Biochemist: On Phaseolus ATG12, a ubiquitin-like protein, the site mixes greasy Phe and Leu side chains with Asn amides and acidic groups. How does a nanobody cover the first without stranding the polar ones?

The target sequence is MSAESPSSVRKVVIHLRATGDAPILKQSKFKIAGTDKFAKVIDFLRRQLHRETLFVYVNSAFSPNPDELVIDLFNNFGFDGKLVVNYACSMAWG

The starting nanobody, numbered sequentially rather than by an antibody scheme, is DVQLQASGGGSVQAGGSLRLSCVASQNISIFSSLGWYRQVPGSQRERVALIYRGRTAYAGSVEGRFTISRDNAKNSIYLQMNNLKPEDSAVYYCRAGSSGQYWGQGTQVTVSS

Co-folded model of the target and the binder:
Amino acid sequence: MSAESPSSVRKVVIHLRATGDAPILKQSKFKIAGTDKFAKVIDFLRRQLHRETLFVYVNSAFSPNPDELVIDLFNNFGFDGKLVVNYACSMAWG
Amino acid sequence: DVQLQASGGGSVQAGGSLRLSCVASQNISIFSSLGWYRQVPGSQRERVALIYRGRTAYAGSVEGRFTISRDNAKNSIYLQMNNLKPEDSAVYYCRAGSSGQYWGQGTQVTVSS
């Protein structure tokens, strides 16, 4: 939980991308505070898909820990102003 | 104030191997991320391999062929590149940090067909 005001928090653009047989979400792009943990993205996906079991990854196959900060993931895995987060209902990449 | 010196580049034929080294002027254990990037003229610098908070990540194009590693005692980061292809030709740069970034000068890798 962030104690900072909204005006002092950097926002990260998240782009959710369905992979495998996962359904394409109606809302797949949004902004999140860089100080939020990755768990917030995972929780959003679980709620939207009504699923407890999801495979969530960035890059080709890196699954971030839920406790990692979104800004750290953006600085290391982001491109073109956004962090692309892939999700799948089943393990498809090996 | 952190200096990174990359070396180990060179010319090899396709299918060959190279090992890149990057020596830091400070203890590399303080960085949350250590990585290798590459760039060809006219393109953006591409993320190749990363150690991020103790976990590794690779670009899909190098997965299974390249291995990033570190030696904290030598303040060094390595990239073992096997089964090299002409499309791997680039200047390779090492990087340390997470929010702040330190870059090496780069080392040229040229893979001939």

Structural biologist: All structures and effects here are computed, not measured. Initially, the binder's CDR2 lies against target Phe62, Glu68, Leu73, Asn76 and Phe77, while binder Ser33, Arg47 and Arg95 hydrogen-bond to Asn76.

Biochemist: How would you describe the impact of the first substitution, A57S in CDR2, on binding?

Structural biologist: Negative, most likely. Ala57 rests against target Phe62, whereas the serine variant finds no reliable placement. A hydroxyl may suit that aromatic surface poorly.

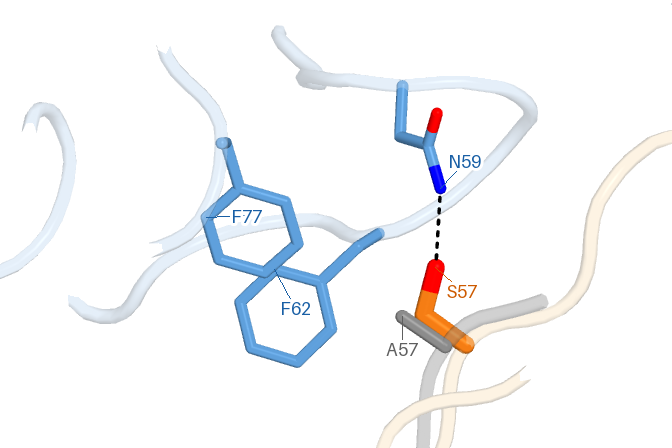
A57S near target Asn59, Phe62 and Phe77, with the old side chain gray, the new one orange and target residues blue. In every panel, a dashed line is a polar contact in that particular model; a bond that most other predictions lack is treated as absent in the text.

Biochemist: Predict the outcome of R53K, also in CDR2, on complex formation.

Structural biologist: It is predicted to be essentially unaffected. Arg53 only grazes target Glu68 and Asp72. Lysine forms a salt bridge with Glu68, but exposed ion pairs often barely repay the cost of shedding water.

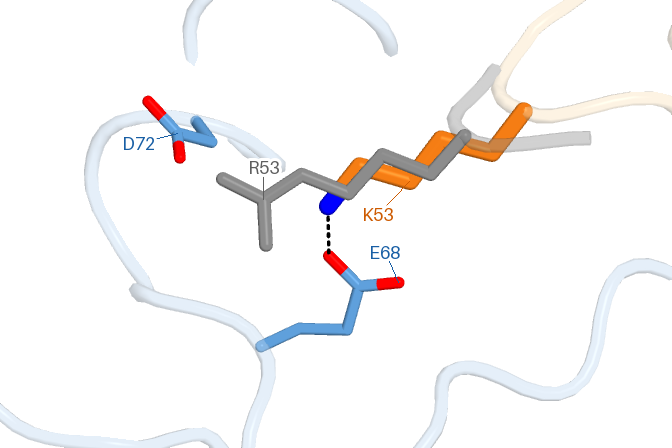
R53K beside target Glu68 and Asp72.

Biochemist: What does R53T do to binding?

Structural biologist: Nothing notable; predicted binding holds steady. Threonine just brushes target Glu68, so the positive charge seems dispensable in this design. The starting sequence remains the current lead.

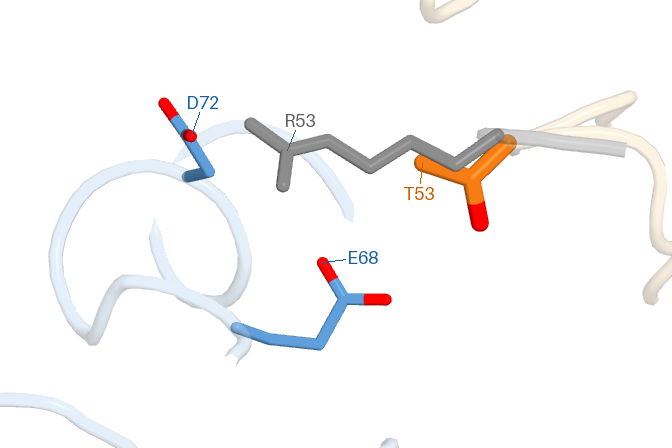
R53T beside target Glu68 and Asp72.

Biochemist: Does binding get worse or better with L50M, Y52E and R55S together?

Structural biologist: Worse, most likely, with no dependable pose. In CDR2, Leu50 covers target Asn76 and Phe77, Tyr52 spans the central patch and hydrogen-bonds to Glu68, and Arg55 touches Phe62 and the Ser63 backbone. Replacing a ring with an acid near Glu68 looks costly, though no substitution is isolated.

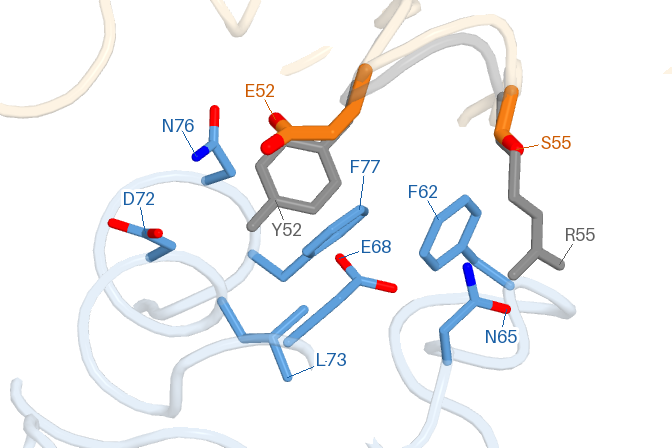
Y52E and R55S laid onto the earlier pose, near target Phe62, Glu68, Leu73, Asn76 and Phe77.

Biochemist: What is the impact of Y58F with A59T, further along CDR2?

Structural biologist: Negligible, most likely. Binder residue 58 hydrogen-bonds to target Asn59 through its backbone, which phenylalanine preserves while adding a bond to Ser60. Binder Thr59, like the alanine, hardly reaches the target.

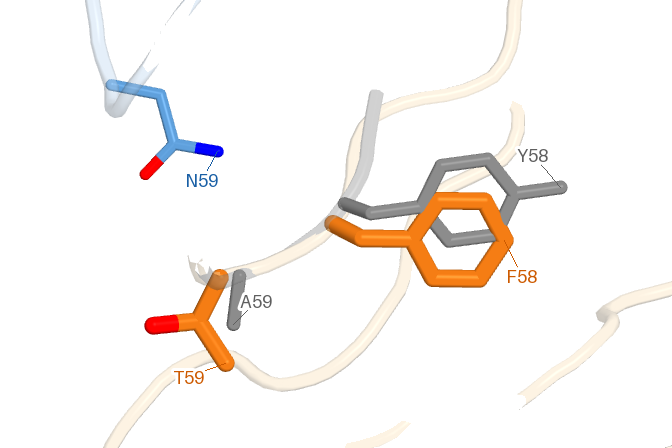
Y58F and A59T near target Asn59.

Biochemist: Predict how Y52W with A57F affects complex formation.

Structural biologist: It is predicted to be favoured, making this the current lead. Trp52 keeps the tyrosine's five target neighbours, and Phe57 reaches Phe77 as well as Phe62. Hydrogen bonds to target Glu68 and Ser63 disappear, while framework Gln44 gains one to Asp80. Broader aromatic coverage plausibly outweighs the losses, but the two substitutions cannot be separated.

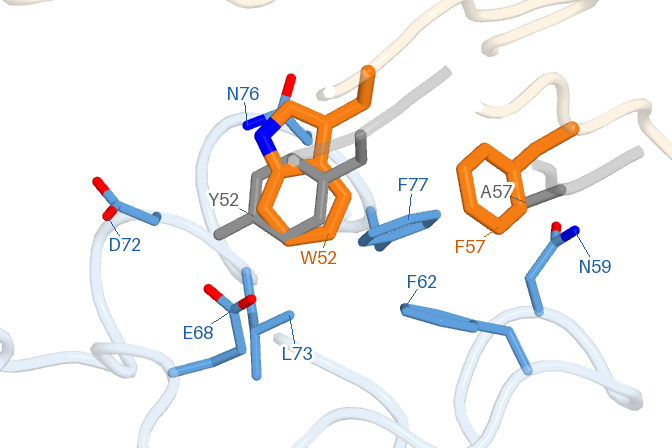
Y52W and A57F among target Phe62, Glu68, Leu73, Asn76 and Phe77.

Biochemist: What does Q101L in CDR3 do to binding?

Structural biologist: It strengthens predicted binding and is carried forward. Glutamine scarcely meets target Asn75, whereas leucine settles against it, and binder Arg53 now leans on Glu68. Even a polar residue can evidently offer a packing surface.

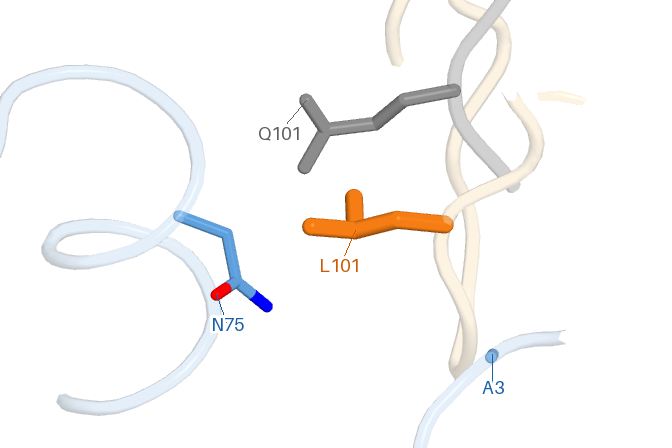
Q101L near target Ala3 and Asn75.

Biochemist: Is binding worse or better with R95S, also in CDR3?

Structural biologist: Much worse, most likely. Arg95 hydrogen-bonds to target Asn76 and the Asn75 backbone. Serine makes no lasting contact, presumably being too short, and binder Arg47 also loses its bond to target Asn59.

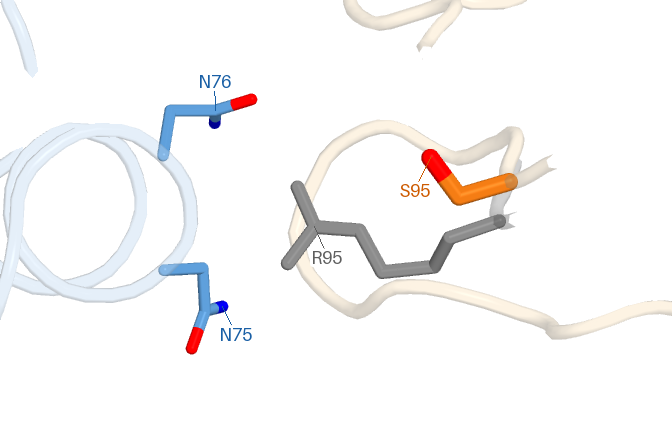
R95S near target Asn75 and Asn76.

Biochemist: How would you describe the impact of L50I with L101A?

Structural biologist: Strongly negative, most likely. Ile50 still contacts target Asn76 and Phe77, but Ala101 no longer reaches Asn75. Binder Arg95 loses both hydrogen bonds, and Arg53 its packing on Glu68. Leu101 may help support Arg95, although the branching of Ile50 could also be responsible.

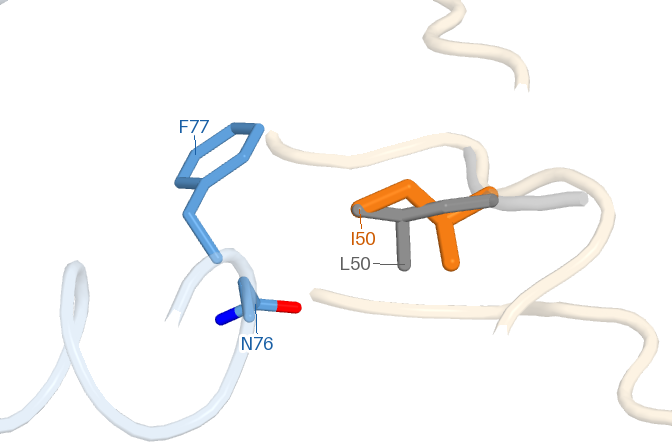
L50I against target Asn76 and Phe77.

Biochemist: Predict the outcome of R53K with F57S.

Structural biologist: Complex formation is predicted to be strongly disfavoured. Lys53 keeps the salt bridge to target Glu68 but drops the one Arg53 now makes to Asp72. Ser57 touches Phe62 without reaching Phe77. The pose moves, costing binder Arg47 and Leu50 contacts at target Asn76 and, for Arg47, Phe77. I suspect the missing ring, since R53K alone is neutral, albeit in the starting design.

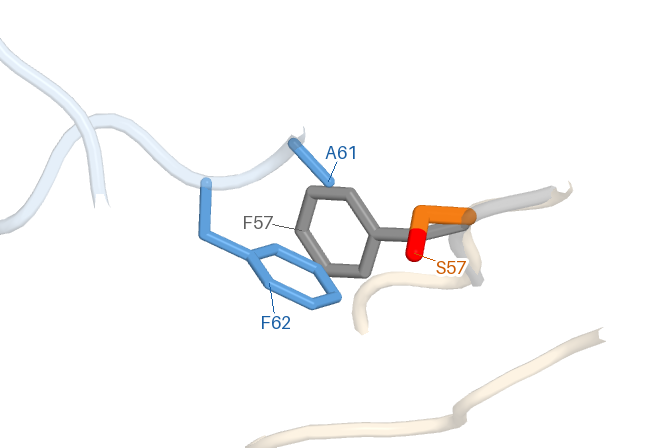
F57S near target Ala61 and Phe62, with the old binder laid onto the new pose.

Biochemist: What do W52Y and F57A do to binding?

Structural biologist: They weaken predicted binding greatly, and no convincing pose emerges. Restoring the original residues shrinks the aromatic cover over target Phe62 and Phe77. That supports the pair's value, though the contacts don't explain why the starting design can dock with these residues.

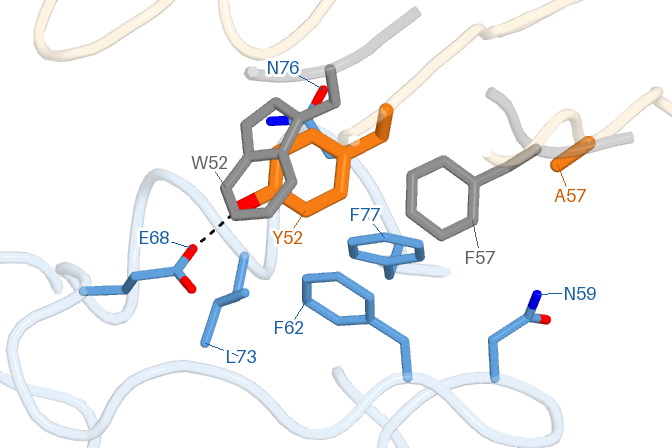
W52Y and F57A near target Phe62, Glu68, Leu73, Asn76 and Phe77.

Biochemist: Does binding get worse or better with Y102D in CDR3?

Structural biologist: Far worse, most likely. Neither residue contacts the target consistently, yet binder Arg95 loses its bond to target Asn76, and Leu101 leaves Asn75. The tyrosine may brace CDR3, or the new charge may disturb it.

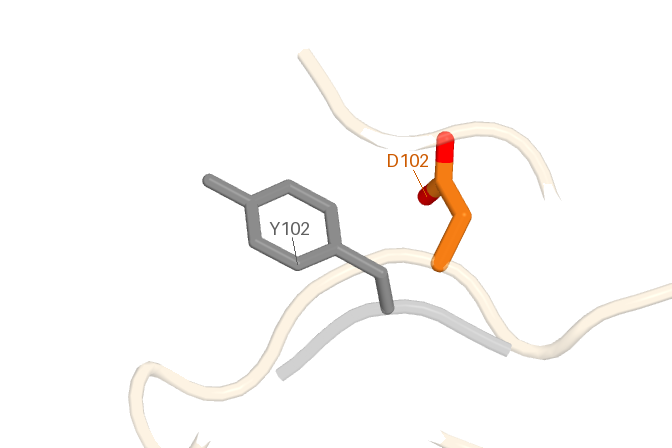
Y102D, with the old binder laid onto the new pose and no target residue close enough to draw.

Biochemist: What is the impact of S33Y in CDR1?

Structural biologist: Very negative, most likely. Ser33 hydrogen-bonds to target Asn76, and with tyrosine the complex cannot be placed reliably. The ring probably crowds a spot suited to a small hydroxyl.

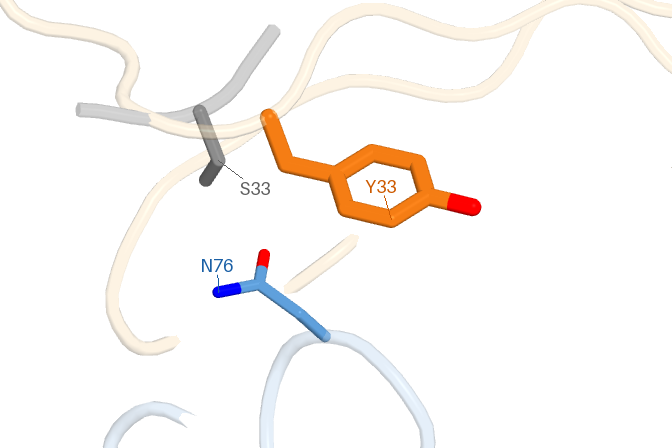
S33Y beside target Asn76.

Biochemist: And your prediction for S33K?

Structural biologist: Complex formation is predicted to be heavily disfavoured, again without a trustworthy pose. Lysine can donate hydrogen bonds, but like tyrosine it is much longer than serine, suggesting little room beside target Asn76.

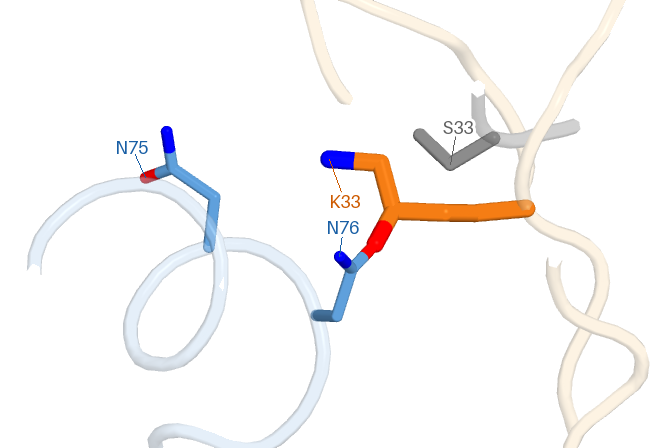
S33K beside target Asn75 and Asn76.

Biochemist: What do W52L, R95H and L101I together do to binding?

Structural biologist: They sharply weaken predicted binding, leaving no credible pose. Leucine offers the central patch less surface than tryptophan, histidine lacks arginine's reach toward target Asn75 and Asn76, and isoleucine alters the shape facing Asn75. Any of them could contribute.

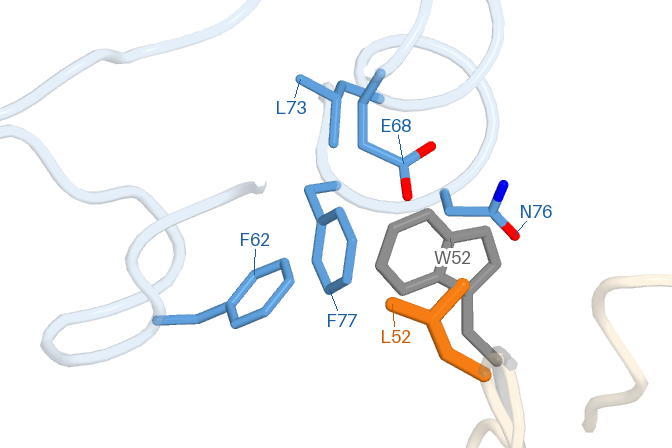
W52L laid onto the earlier pose, near target Phe62, Glu68, Leu73, Asn76 and Phe77.

Biochemist: Is binding worse or better with S98N in CDR3?

Structural biologist: Better, most likely, so it joins the current lead. Ser98 skims target Asp72, while asparagine has no persistent contact. Neighbouring Ser99, however, gains a hydrogen bond to Asp72, so the benefit may come through loop shape.

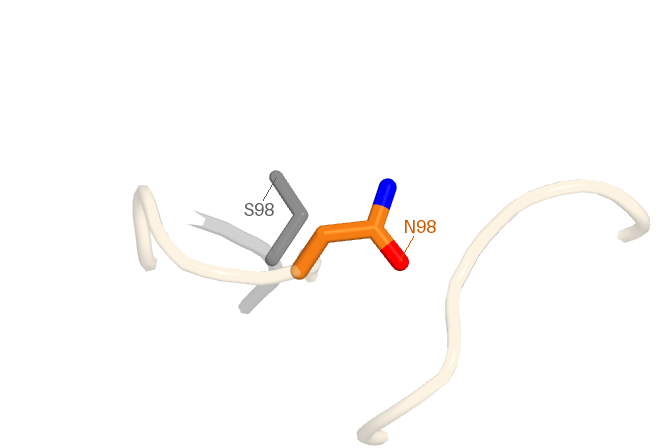
S98N, with no target residue close enough to draw.

Biochemist: How would you describe the impact of S29D in CDR1 with S99T in CDR3?

Structural biologist: Negative, most likely. Position 29 stays clear of the target, and Thr99 trades the bond to target Asp72 for packing against Ile71. Binder Ser32 and Trp52 pick up bonds to Asp72, but Gln44 loses contact with Phe79. Added acid may suit this acidic site poorly, though this step cannot show that.

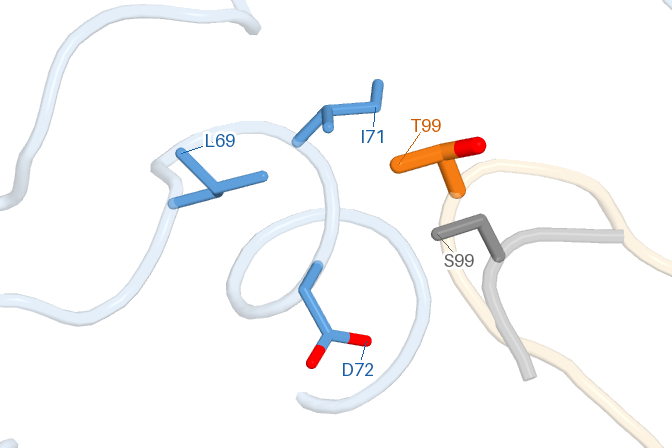
S99T near target Leu69, Ile71 and Asp72.

Biochemist: Predict the outcome of I30S, T56I and S99T together.

Structural biologist: Complex formation is predicted to be favoured, and all three are kept. Thr99 here retains the hydrogen bond to target Asp72, so threonine is not inherently harmful. Positions 30 in CDR1 and 56 in CDR2 have no regular target contact before or after, and binder Arg53 loses its salt bridge to Asp72. The contacts don't account for the gain.

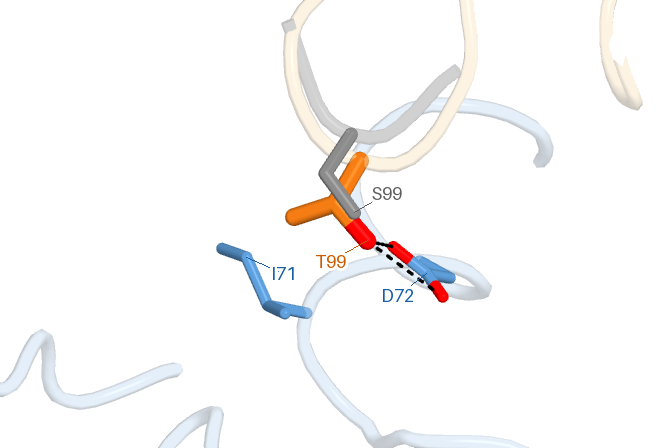
S99T near target Ile71 and Asp72.

Biochemist: Which design comes out best overall?

Structural biologist: That last one, carrying I30S, Y52W, T56I, A57F, S98N, S99T and Q101L. It has a confidently modelled interface and is predicted to bind far better than the start.

Its sequence is DVQLQASGGGSVQAGGSLRLSCVASQNISSFSSLGWYRQVPGSQRERVALIWRGRIFYAGSVEGRFTISRDNAKNSIYLQMNNLKPEDSAVYYCRAGNTGLYWGQGTQVTVSS

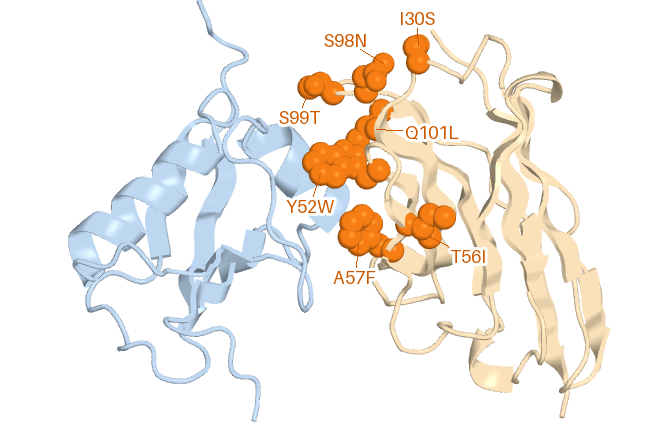
The final complex, with the target pale blue, the binder pale orange and side chains that differ from the start as orange spheres.

Biochemist: So what does this target want from a binder?

Structural biologist: The predictions favour large aromatics at binder positions 52 and 57 over target Phe62 and Phe77, with Leu50 alongside. Around target Asn75 and Asn76, they favour a small hydroxyl at 33, arginine's long reach at 95 and leucine at 101. Framework Arg47 adds hydrogen bonds, and a hydroxyl at 99 can meet target Asp72, apparently helped by Asn98. Positions 53, 58 and 59 look tolerant, at least in the starting design.

The predictions argue against long or bulky residues at 33, serine at 57 or 95, and shrinking the aromatic pair. They also warn against swapping Tyr102 for aspartate, even though that position makes no direct contact.